# Mutating a minibinder against a DUF4288 protein

The target is a DUF4288 domain-containing protein from Streptomycetaceae. Its binding site spans several strands and the neighboring helices and loops, mixing hydrophobic and charged side chains. An 86-residue minibinder meets it with a strand and its first and third helices.

Target sequence: MAAADVADEKSWYAVRCVFRWDAWEGAPYEERLTLWQAVSMDQAIARAEGEARTYARENGHRYLELAQCYHLATGGRPDDGDEVFSLLRDSSLDEEAYLDRHFDTGREHQGVTTEG

Starting binder: GPRYQYFTPDDPDNPEAVLMMMMATFVILLLSGDPDLDVDAGIAEMEQYVEDQKARAAATGDQKDINTAEDMEEQLAAQKAHVAQL

In silico complex, binder last:
């Protein structure tokens, strides 16, 4: 009962994911902000990354495995995965420099894989 | 490994994060068909917020403020283009 009730308490999150269009002239970067209902930021990120990998695979783009998640106070009725915006940016920066410049890296949480 | 950053409505003053939340909230209300949403006013509020950051950048001359204002201007332009297609 209580666990099912907690699983039904959802908030809206916006998740910003970053891609590189390697096959295009200039290999531009793209950032996409998408909407997700979820019970936690971790869940929102996991769902957004699933969509990001599908989007990248279907379009021949590469997901850079960086996500920024924004917890929203509002409610509403859009669909999961709806896009808030997509921005294509031409940049000569390499990937680490690009992320440092536009995504303020160094304050993020990292996923850890333990090899045992 | 994957890298994540989390932002909440109570976060310290971070203009780009605030704009992301404003844009996302605007889209939620728009797609929900909220009868109280004033589309022109919502866009104008986001535009004013970007102009406020540009004014901050001009006042400080700080490269980080300038970079933030440029990024926010590009992000809002991309959102307006997206909204126009809805």
């Amino acid at each position: 009962m209580a666990a099912a009730d907690v699983a039904d308490e959802k908030s809206w999150y916006a998740v910003r994911c970053v891609f590189r269009w390697d096959a295009w002239e200039g290999a531009p970067y793209e950032e996409r902000l998408t909407l997700w209902q979820a019970v936690s930021m971790d869940q929102a990120i996991a769902r957004a990354e699933g969509e990001a990998r599908t989007y990248a695979r279907e379009n021949g783009h590469r997901y850079l495995e960086l996500a920024q998640c924004y917890h929203l106070a509002t409610g509403g009725r859009p669909d999961d995965g709806d896009e808030v915006f997509s921005l294509l940016r031409d940049s000569s920066l390499d990937e680490e420099a690009y992320l440092d410049r536009h995504f303020d890296t160094g304050r993020e949480h990292q996923g850890v894989t333990t090899e045992g | 490994g994957p890298r994540y950053q989390y932002f909440t409505p109570d976060d310290p003053d971070n203009p780009e994060a605030v704009l992301m939340m404003m844009m996302a909230t605007f889209v939620i209300l728009l797609l929900s068909g909220d009868p109280d949403l004033d589309v022109d006013a919502g866009i104008a509020e986001m535009e004013q917020y970007v102009e406020d950051q540009k004014a901050r950048a001009a006042a400080t001359g700080d490269q980080k403020d300038i970079n933030t204002a440029e990024d926010m201007e590009e992000q809002l332009a991309a959102q307006k283009a997206h909204v126009a297609q809805l």

All structures and binding outcomes here are computed predictions, with nothing measured in the lab. Each round mutates the best design so far.

## Round 1: M20I

Q: Binder Met20, in the first helix, rests against the target's Arg16, Leu33, Tyr70 and Phe85. What does isoleucine do here?

A: Computed binding holds steady, so methionine stays. Ile20 keeps those contacts except Phe85, suggesting either hydrophobic side chain will serve.

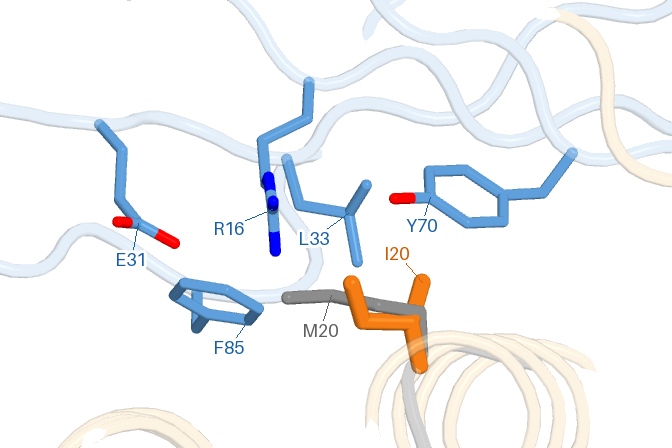
M20I, with the old side chain gray, the new one orange, and target residues including Leu33, Tyr70 and Phe85 blue. The close-ups each come from a single predicted structure, whose polar contacts are dashed; only those that persist from model to model count as bonds in the text.

## Round 2: L31K

Q: Farther along that helix, binder Leu31 touches the target's Pro78 and Asp82. How does lysine compare?

A: It brings a predicted gain and is kept. Lys31 preserves both contacts and adds a salt bridge to Asp82. Its carbon chain probably stands in for leucine while its charged tip complements the acid.

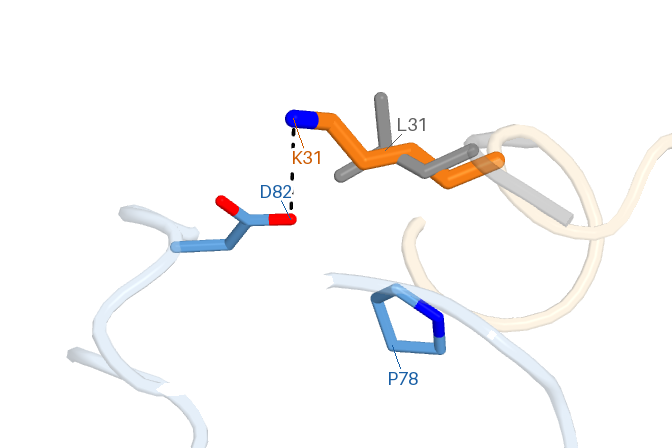
L31K beside target Pro78 and Asp82.

## Round 3: Y4R

Q: Tyr4, on the binder's strand, lies against target Ile45 and Ala67. What happens with arginine?

A: Computed binding goes up, and the mutation carries forward. Arg4 still touches Ile45 and forms salt bridges with target Glu49 and Glu65, which likely outweigh repulsion from the target's nearby Arg53. Binder Arg3 also pairs with target Asp100.

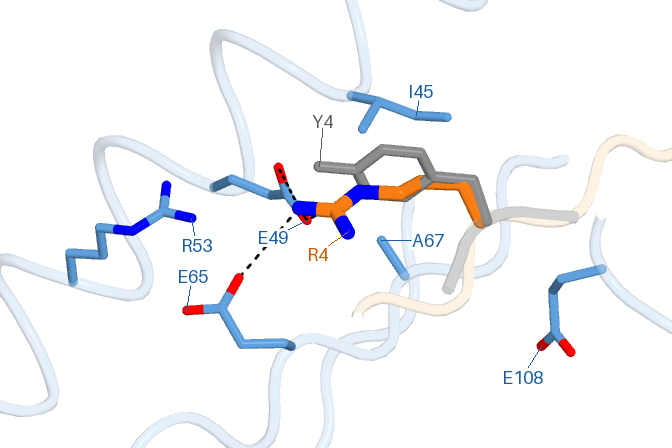
Y4R among target Ile45, Glu49, Arg53 and Glu65.

## Round 4: P12L/M20I/Q75E/Q79F

Q: Binder loop residue Pro12 has no lasting target contact, and Met20 sits as before. In the third helix, Gln75 hydrogen-bonds to target Glu31 and touches Phe85, while binder Gln79 meets target Val84 and Phe85. What if all four change?

A: The set gives a predicted gain and is adopted. Glu75 forms a salt bridge with target Arg16, despite lying near Glu31, and Ile20 lets go of Arg16. Phe79 covers Val84 and Phe85, plausibly a better hydrophobic match, while Leu12 stays unengaged. No single mutation can be credited.

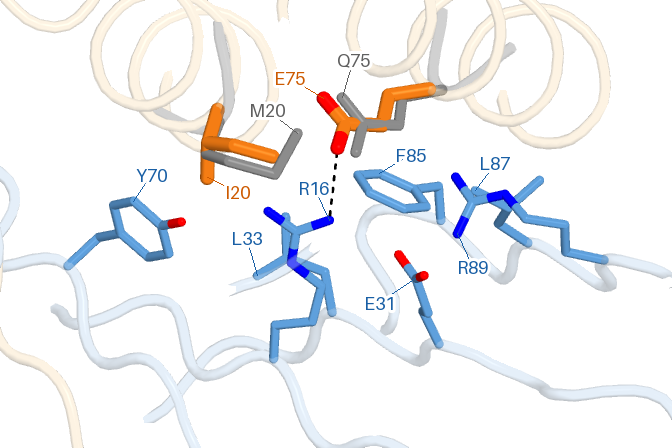
M20I and Q75E with target Arg16, Glu31, Leu33 and Phe85.

## Round 5: K64R

Q: Lys64, in the binder's third helix, only grazes target Thr105. Does arginine make a difference?

A: The prediction is essentially unchanged, and lysine remains. Arg64 lies near the target's similarly charged Arg107, apparently at little cost.

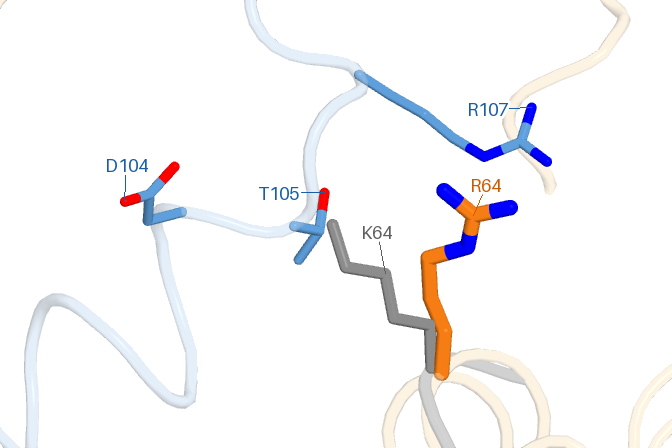
K64R near target Asp104, Thr105 and Arg107.

## Round 6: R3K/R4Y/T8D/H82R

Q: Binder Arg3 and Arg4 pair with target Asp100 and Glu49, respectively. Binder loop residue Thr8 touches target Met41, and His82 in the third helix meets target Glu83, Val84 and Phe85. How do their replacements fare?

A: Computed binding drops sharply, and the set is discarded. Both salt bridges vanish, Asp8 only brushes the target, and Arg82 keeps most of histidine's contacts. The lost charge pairs are plausible causes, though this round cannot separate them.

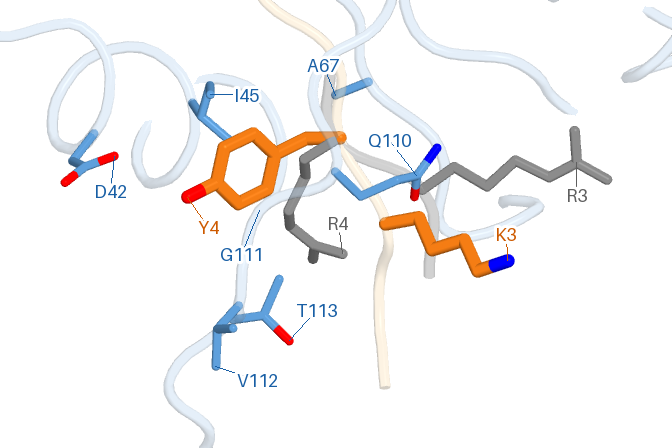
R4Y and R3K with target Ile45, Ala67, Gly111 and Thr113.

## Round 7: R3Y

Q: Besides pairing with target Asp100, binder Arg3 leans on target Leu66 and Leu99 and makes backbone hydrogen bonds to Glu65 and Ala67. What about tyrosine?

A: This is a predicted loss, so arginine stays. Tyr3 retains the backbone bonds and leucine contacts and hydrogen-bonds to target Arg107. That apparently cannot replace the Asp100 salt bridge.

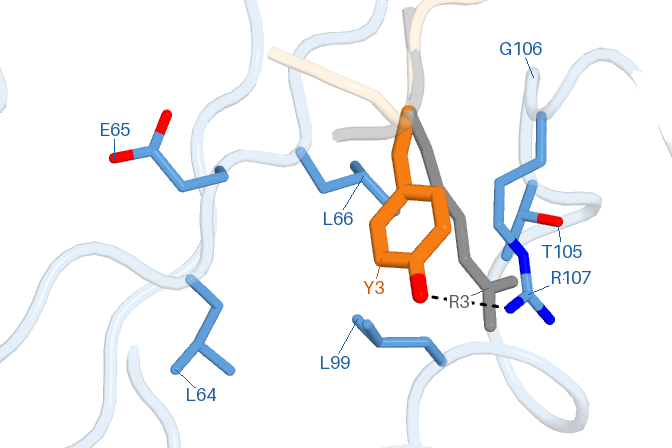
R3Y beside target Leu66, Leu99 and Arg107.

## Round 8: A17T/I20T/V27W/K31R

Q: Along the binder's first helix, Ala17 and Ile20 touch target Tyr70, Val27 meets target Leu35 and Val84, and Lys31 pairs with target Asp82. What comes of changing them together?

A: Computed binding goes down, and none is kept. Thr17 still touches Tyr70 and Arg31 preserves the salt bridge. Thr20 and Trp27 gain hydrogen bonds but lose target Phe85 and Leu35, respectively, so poorer hydrophobic packing may be responsible.

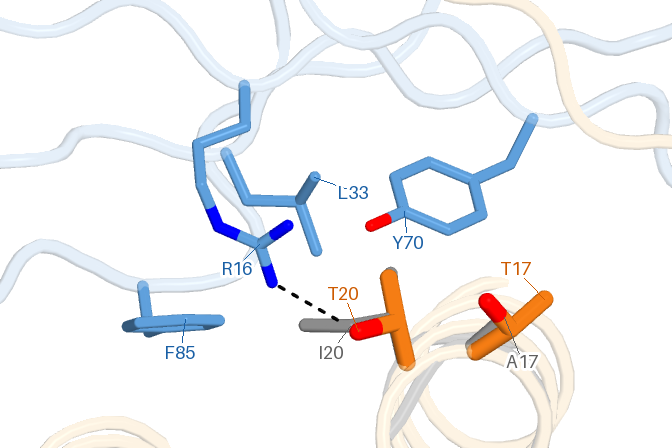
I20T and A17T with target Arg16, Leu33, Tyr70 and Phe85.

## Round 9: L29Y/N67G/D71E/E74I

Q: Binder Leu29, in the first helix, skims target Thr74. In the third, Asn67 touches target Arg101, while Asp71 and Glu74 pair with target Arg101 and Arg89. Where does this combination lead?

A: To a predicted loss, so it is dropped. Tyr29 hydrogen-bonds to Thr74, and Glu71 takes over Arg89, which Ile74 cannot pair with. Binder positions 67, 71 and the unmutated Glu70 all lose Arg101, a possible cause. Glycine may also loosen the helix.

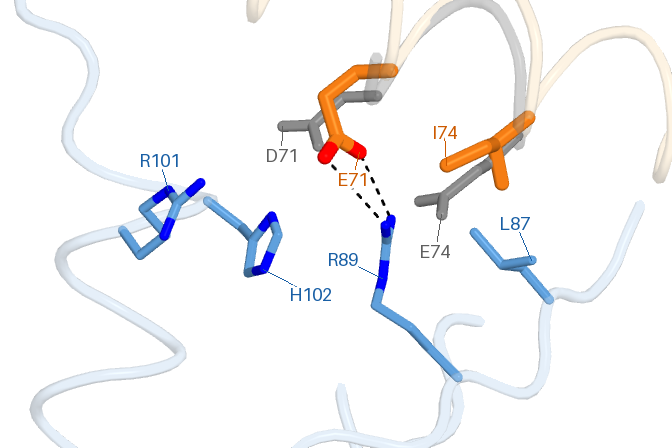
D71E and E74I with target Leu87, Arg89, Arg101 and His102.

## Round 10: Y6K/V18M/K31L/V39E

Q: Binder strand residue Tyr6 touches target Met41, Ile45 and Gln110 and hydrogen-bonds to Asp42. Binder Lys31 pairs with target Asp82, while the binder's helical Val18 and Val39 make no consistent contact. What do these swaps yield?

A: Computed binding falls, and the best design so far stands. Lys6 gains a salt bridge to Asp42 but leaves Gln110, and Met18 and Glu39 remain off the interface. Leu31 gives up the Asp82 bridge, which round 2 suggests contributes to the loss.

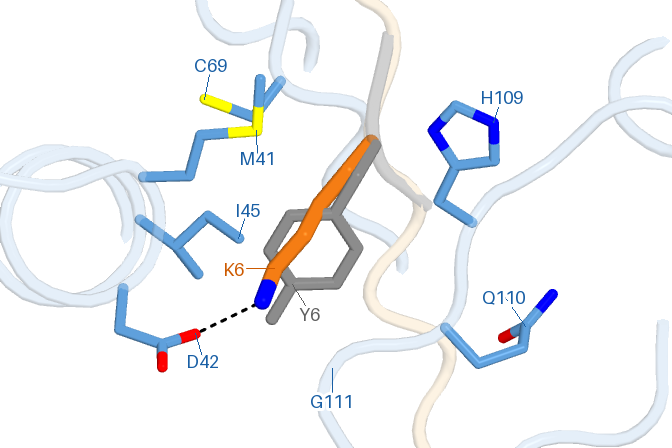
Y6K among target Met41, Asp42, Ile45 and Gln110.

## Round 11: R3H/I28A/N67R/E74S

Q: Binder Ile28, in the first helix, nestles among target Trp12, Leu35, Gly76 and Pro78. Binder Arg3, Asn67 and Glu74 engage target Asp100, Arg101 and Arg89, respectively. How does the design respond to replacing them?

A: It shows a predicted loss and is set aside. His3 and Ser74 lack the old salt bridges, Ala28 no longer reaches Trp12 or Leu35, and Arg67 puts positive charge beside Arg101. Any of these could contribute.

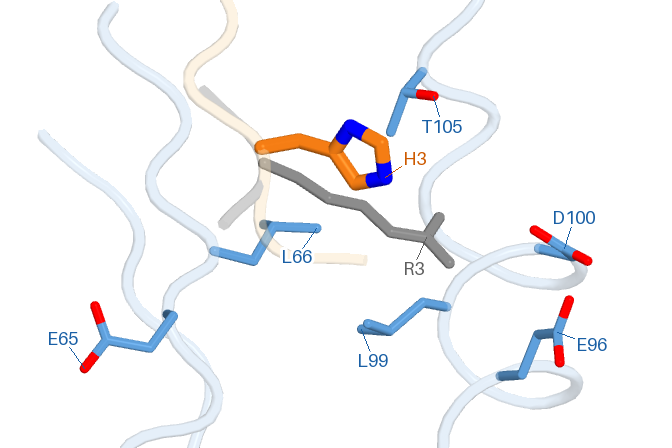
R3H with target Leu66, Leu99, Asp100 and Thr105.

## Round 12: R4P/S32Q/E70D/D71M

Q: Binder Arg4 pairs with target Glu49, Ser32 in the first helix hydrogen-bonds to the backbone of target Arg77, and binder Glu70 and Asp71 pair with target Arg101. What follows from these mutations?

A: A large predicted loss, and nothing carries forward. Those salt bridges disappear, Gln32 bonds to target Gly75 instead, and binder Arg3 loses its backbone bonds to the target. Proline fits strands poorly and may disrupt that pairing, though its effect is not isolated.

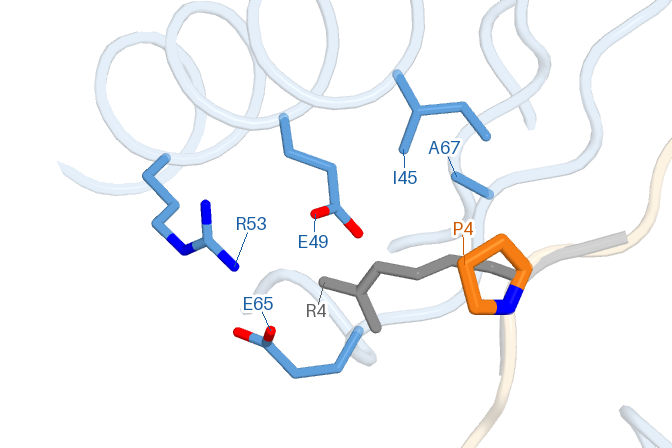
R4P near target Ile45, Glu49, Glu65 and Ala67.

## Round 13: K64N

Q: Binder Lys64 makes only glancing contact with target Thr105. What does asparagine do?

A: Computed binding stays level, and lysine is retained. Asn64 touches Thr105 just as lightly, so this position seems to contribute little.

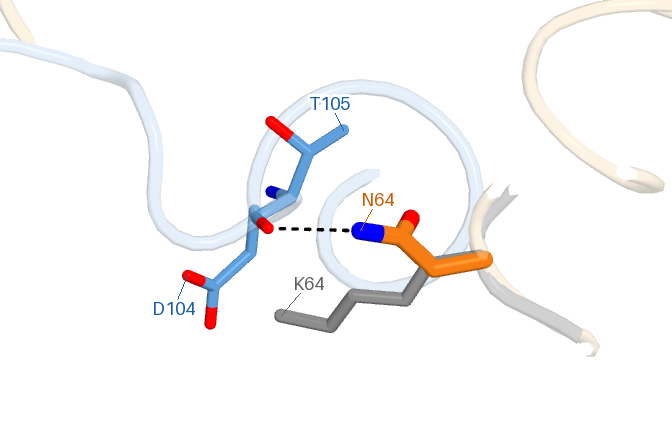
K64N beside target Asp104 and Thr105.

## Round 14: D10L

Q: Asp10 sits in a binder loop without a regular target partner. How does leucine fare?

A: There is no appreciable predicted change, so aspartate stays. Leu10 finds no partner either, which probably explains the tie.

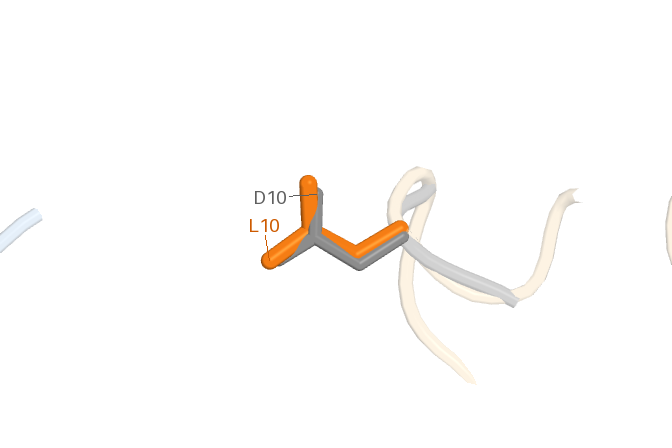
D10L, with no target residue close enough to draw.

## Round 15: R4Y

Q: Binder Arg4 lies against target Ile45 and pairs with Glu49. What if it alone returns to tyrosine?

A: Computed binding goes down steeply, and arginine remains. Tyr4 keeps Ile45 and reaches target Asp42 and Gly111 through Thr113, but the salt bridge is gone. Binder Arg3 also loses its backbone bonds to target Glu65 and Ala67. Other Tyr4 designs keep those bonds, so the missing charge is the more consistent explanation.

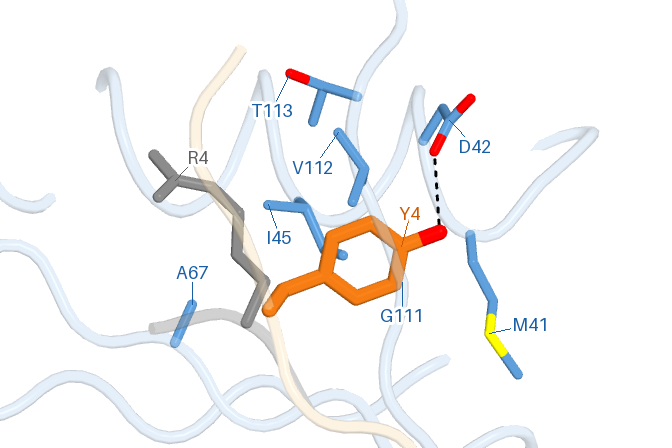
R4Y with target Asp42, Ile45, Gly111, Val112 and Thr113.

## Round 16: R4Y/Y6K/I20M/K31L

Q: Binder Arg4 and Lys31 pair with target Glu49 and Asp82, Tyr6 hydrogen-bonds to target Asp42, and Ile20 touches target Leu33, Tyr70 and Phe85. What happens when three starting residues return alongside Y6K?

A: The predicted loss is large, and the set is rejected. Tyr4 hydrogen-bonds to Glu49, Lys6 pairs with Asp42, and Met20 trades Leu33 for target Arg16. Losing the Glu49 and Asp82 salt bridges likely matters, given the single mutations at positions 4 and 31.

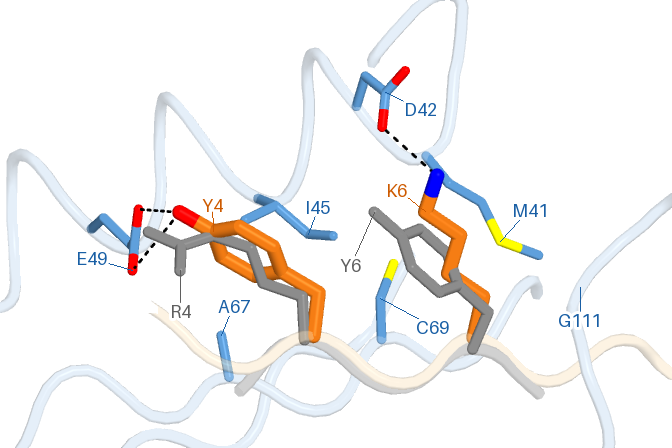
Y6K and R4Y with target Met41, Asp42, Ile45 and Glu49.

## The final design: Y4R/P12L/M20I/L31K/Q75E/Q79F

The round 4 design is the best overall, with far better predicted binding than the start.

Final binder: GPRRQYFTPDDLDNPEAVLIMMMATFVILLKSGDPDLDVDAGIAEMEQYVEDQKARAAATGDQKDINTAEDMEEELAAFKAHVAQL

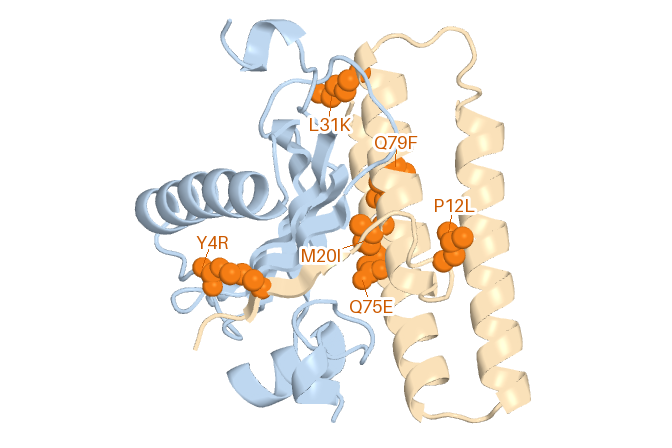
The final complex, with the target pale blue, the binder pale orange and side chains that differ from the start as orange spheres.

## What this target wants

The predictions favor a binder strand whose positions 3, 5 and 7 pair with the target's backbone from Glu65 to His71. They also favor positive side chains facing target acids: Arg3 at Asp100, Arg4 at Glu49 and, from the first helix, Lys31 at Asp82. Single mutations support each of these three.

Evidence for the rest comes mainly from combined mutations and is less certain. It favors hydrophobic side chains at binder positions 20, 27, 28 and 79, covering target Leu33, Leu35, Tyr70, Val84 and Phe85. Acids at binder positions 70, 71, 74 and 75 complement target Arg101, Arg89 and Arg16.

Binder positions 10 and 64 tolerate the substitutions tried. The predictions argue against tyrosine at position 3 and especially at 4, even when it adds hydrogen bonds. More tentatively, they disfavor proline in the strand, small or polar residues on the hydrophobic face, and giving up the salt bridges to target Arg101.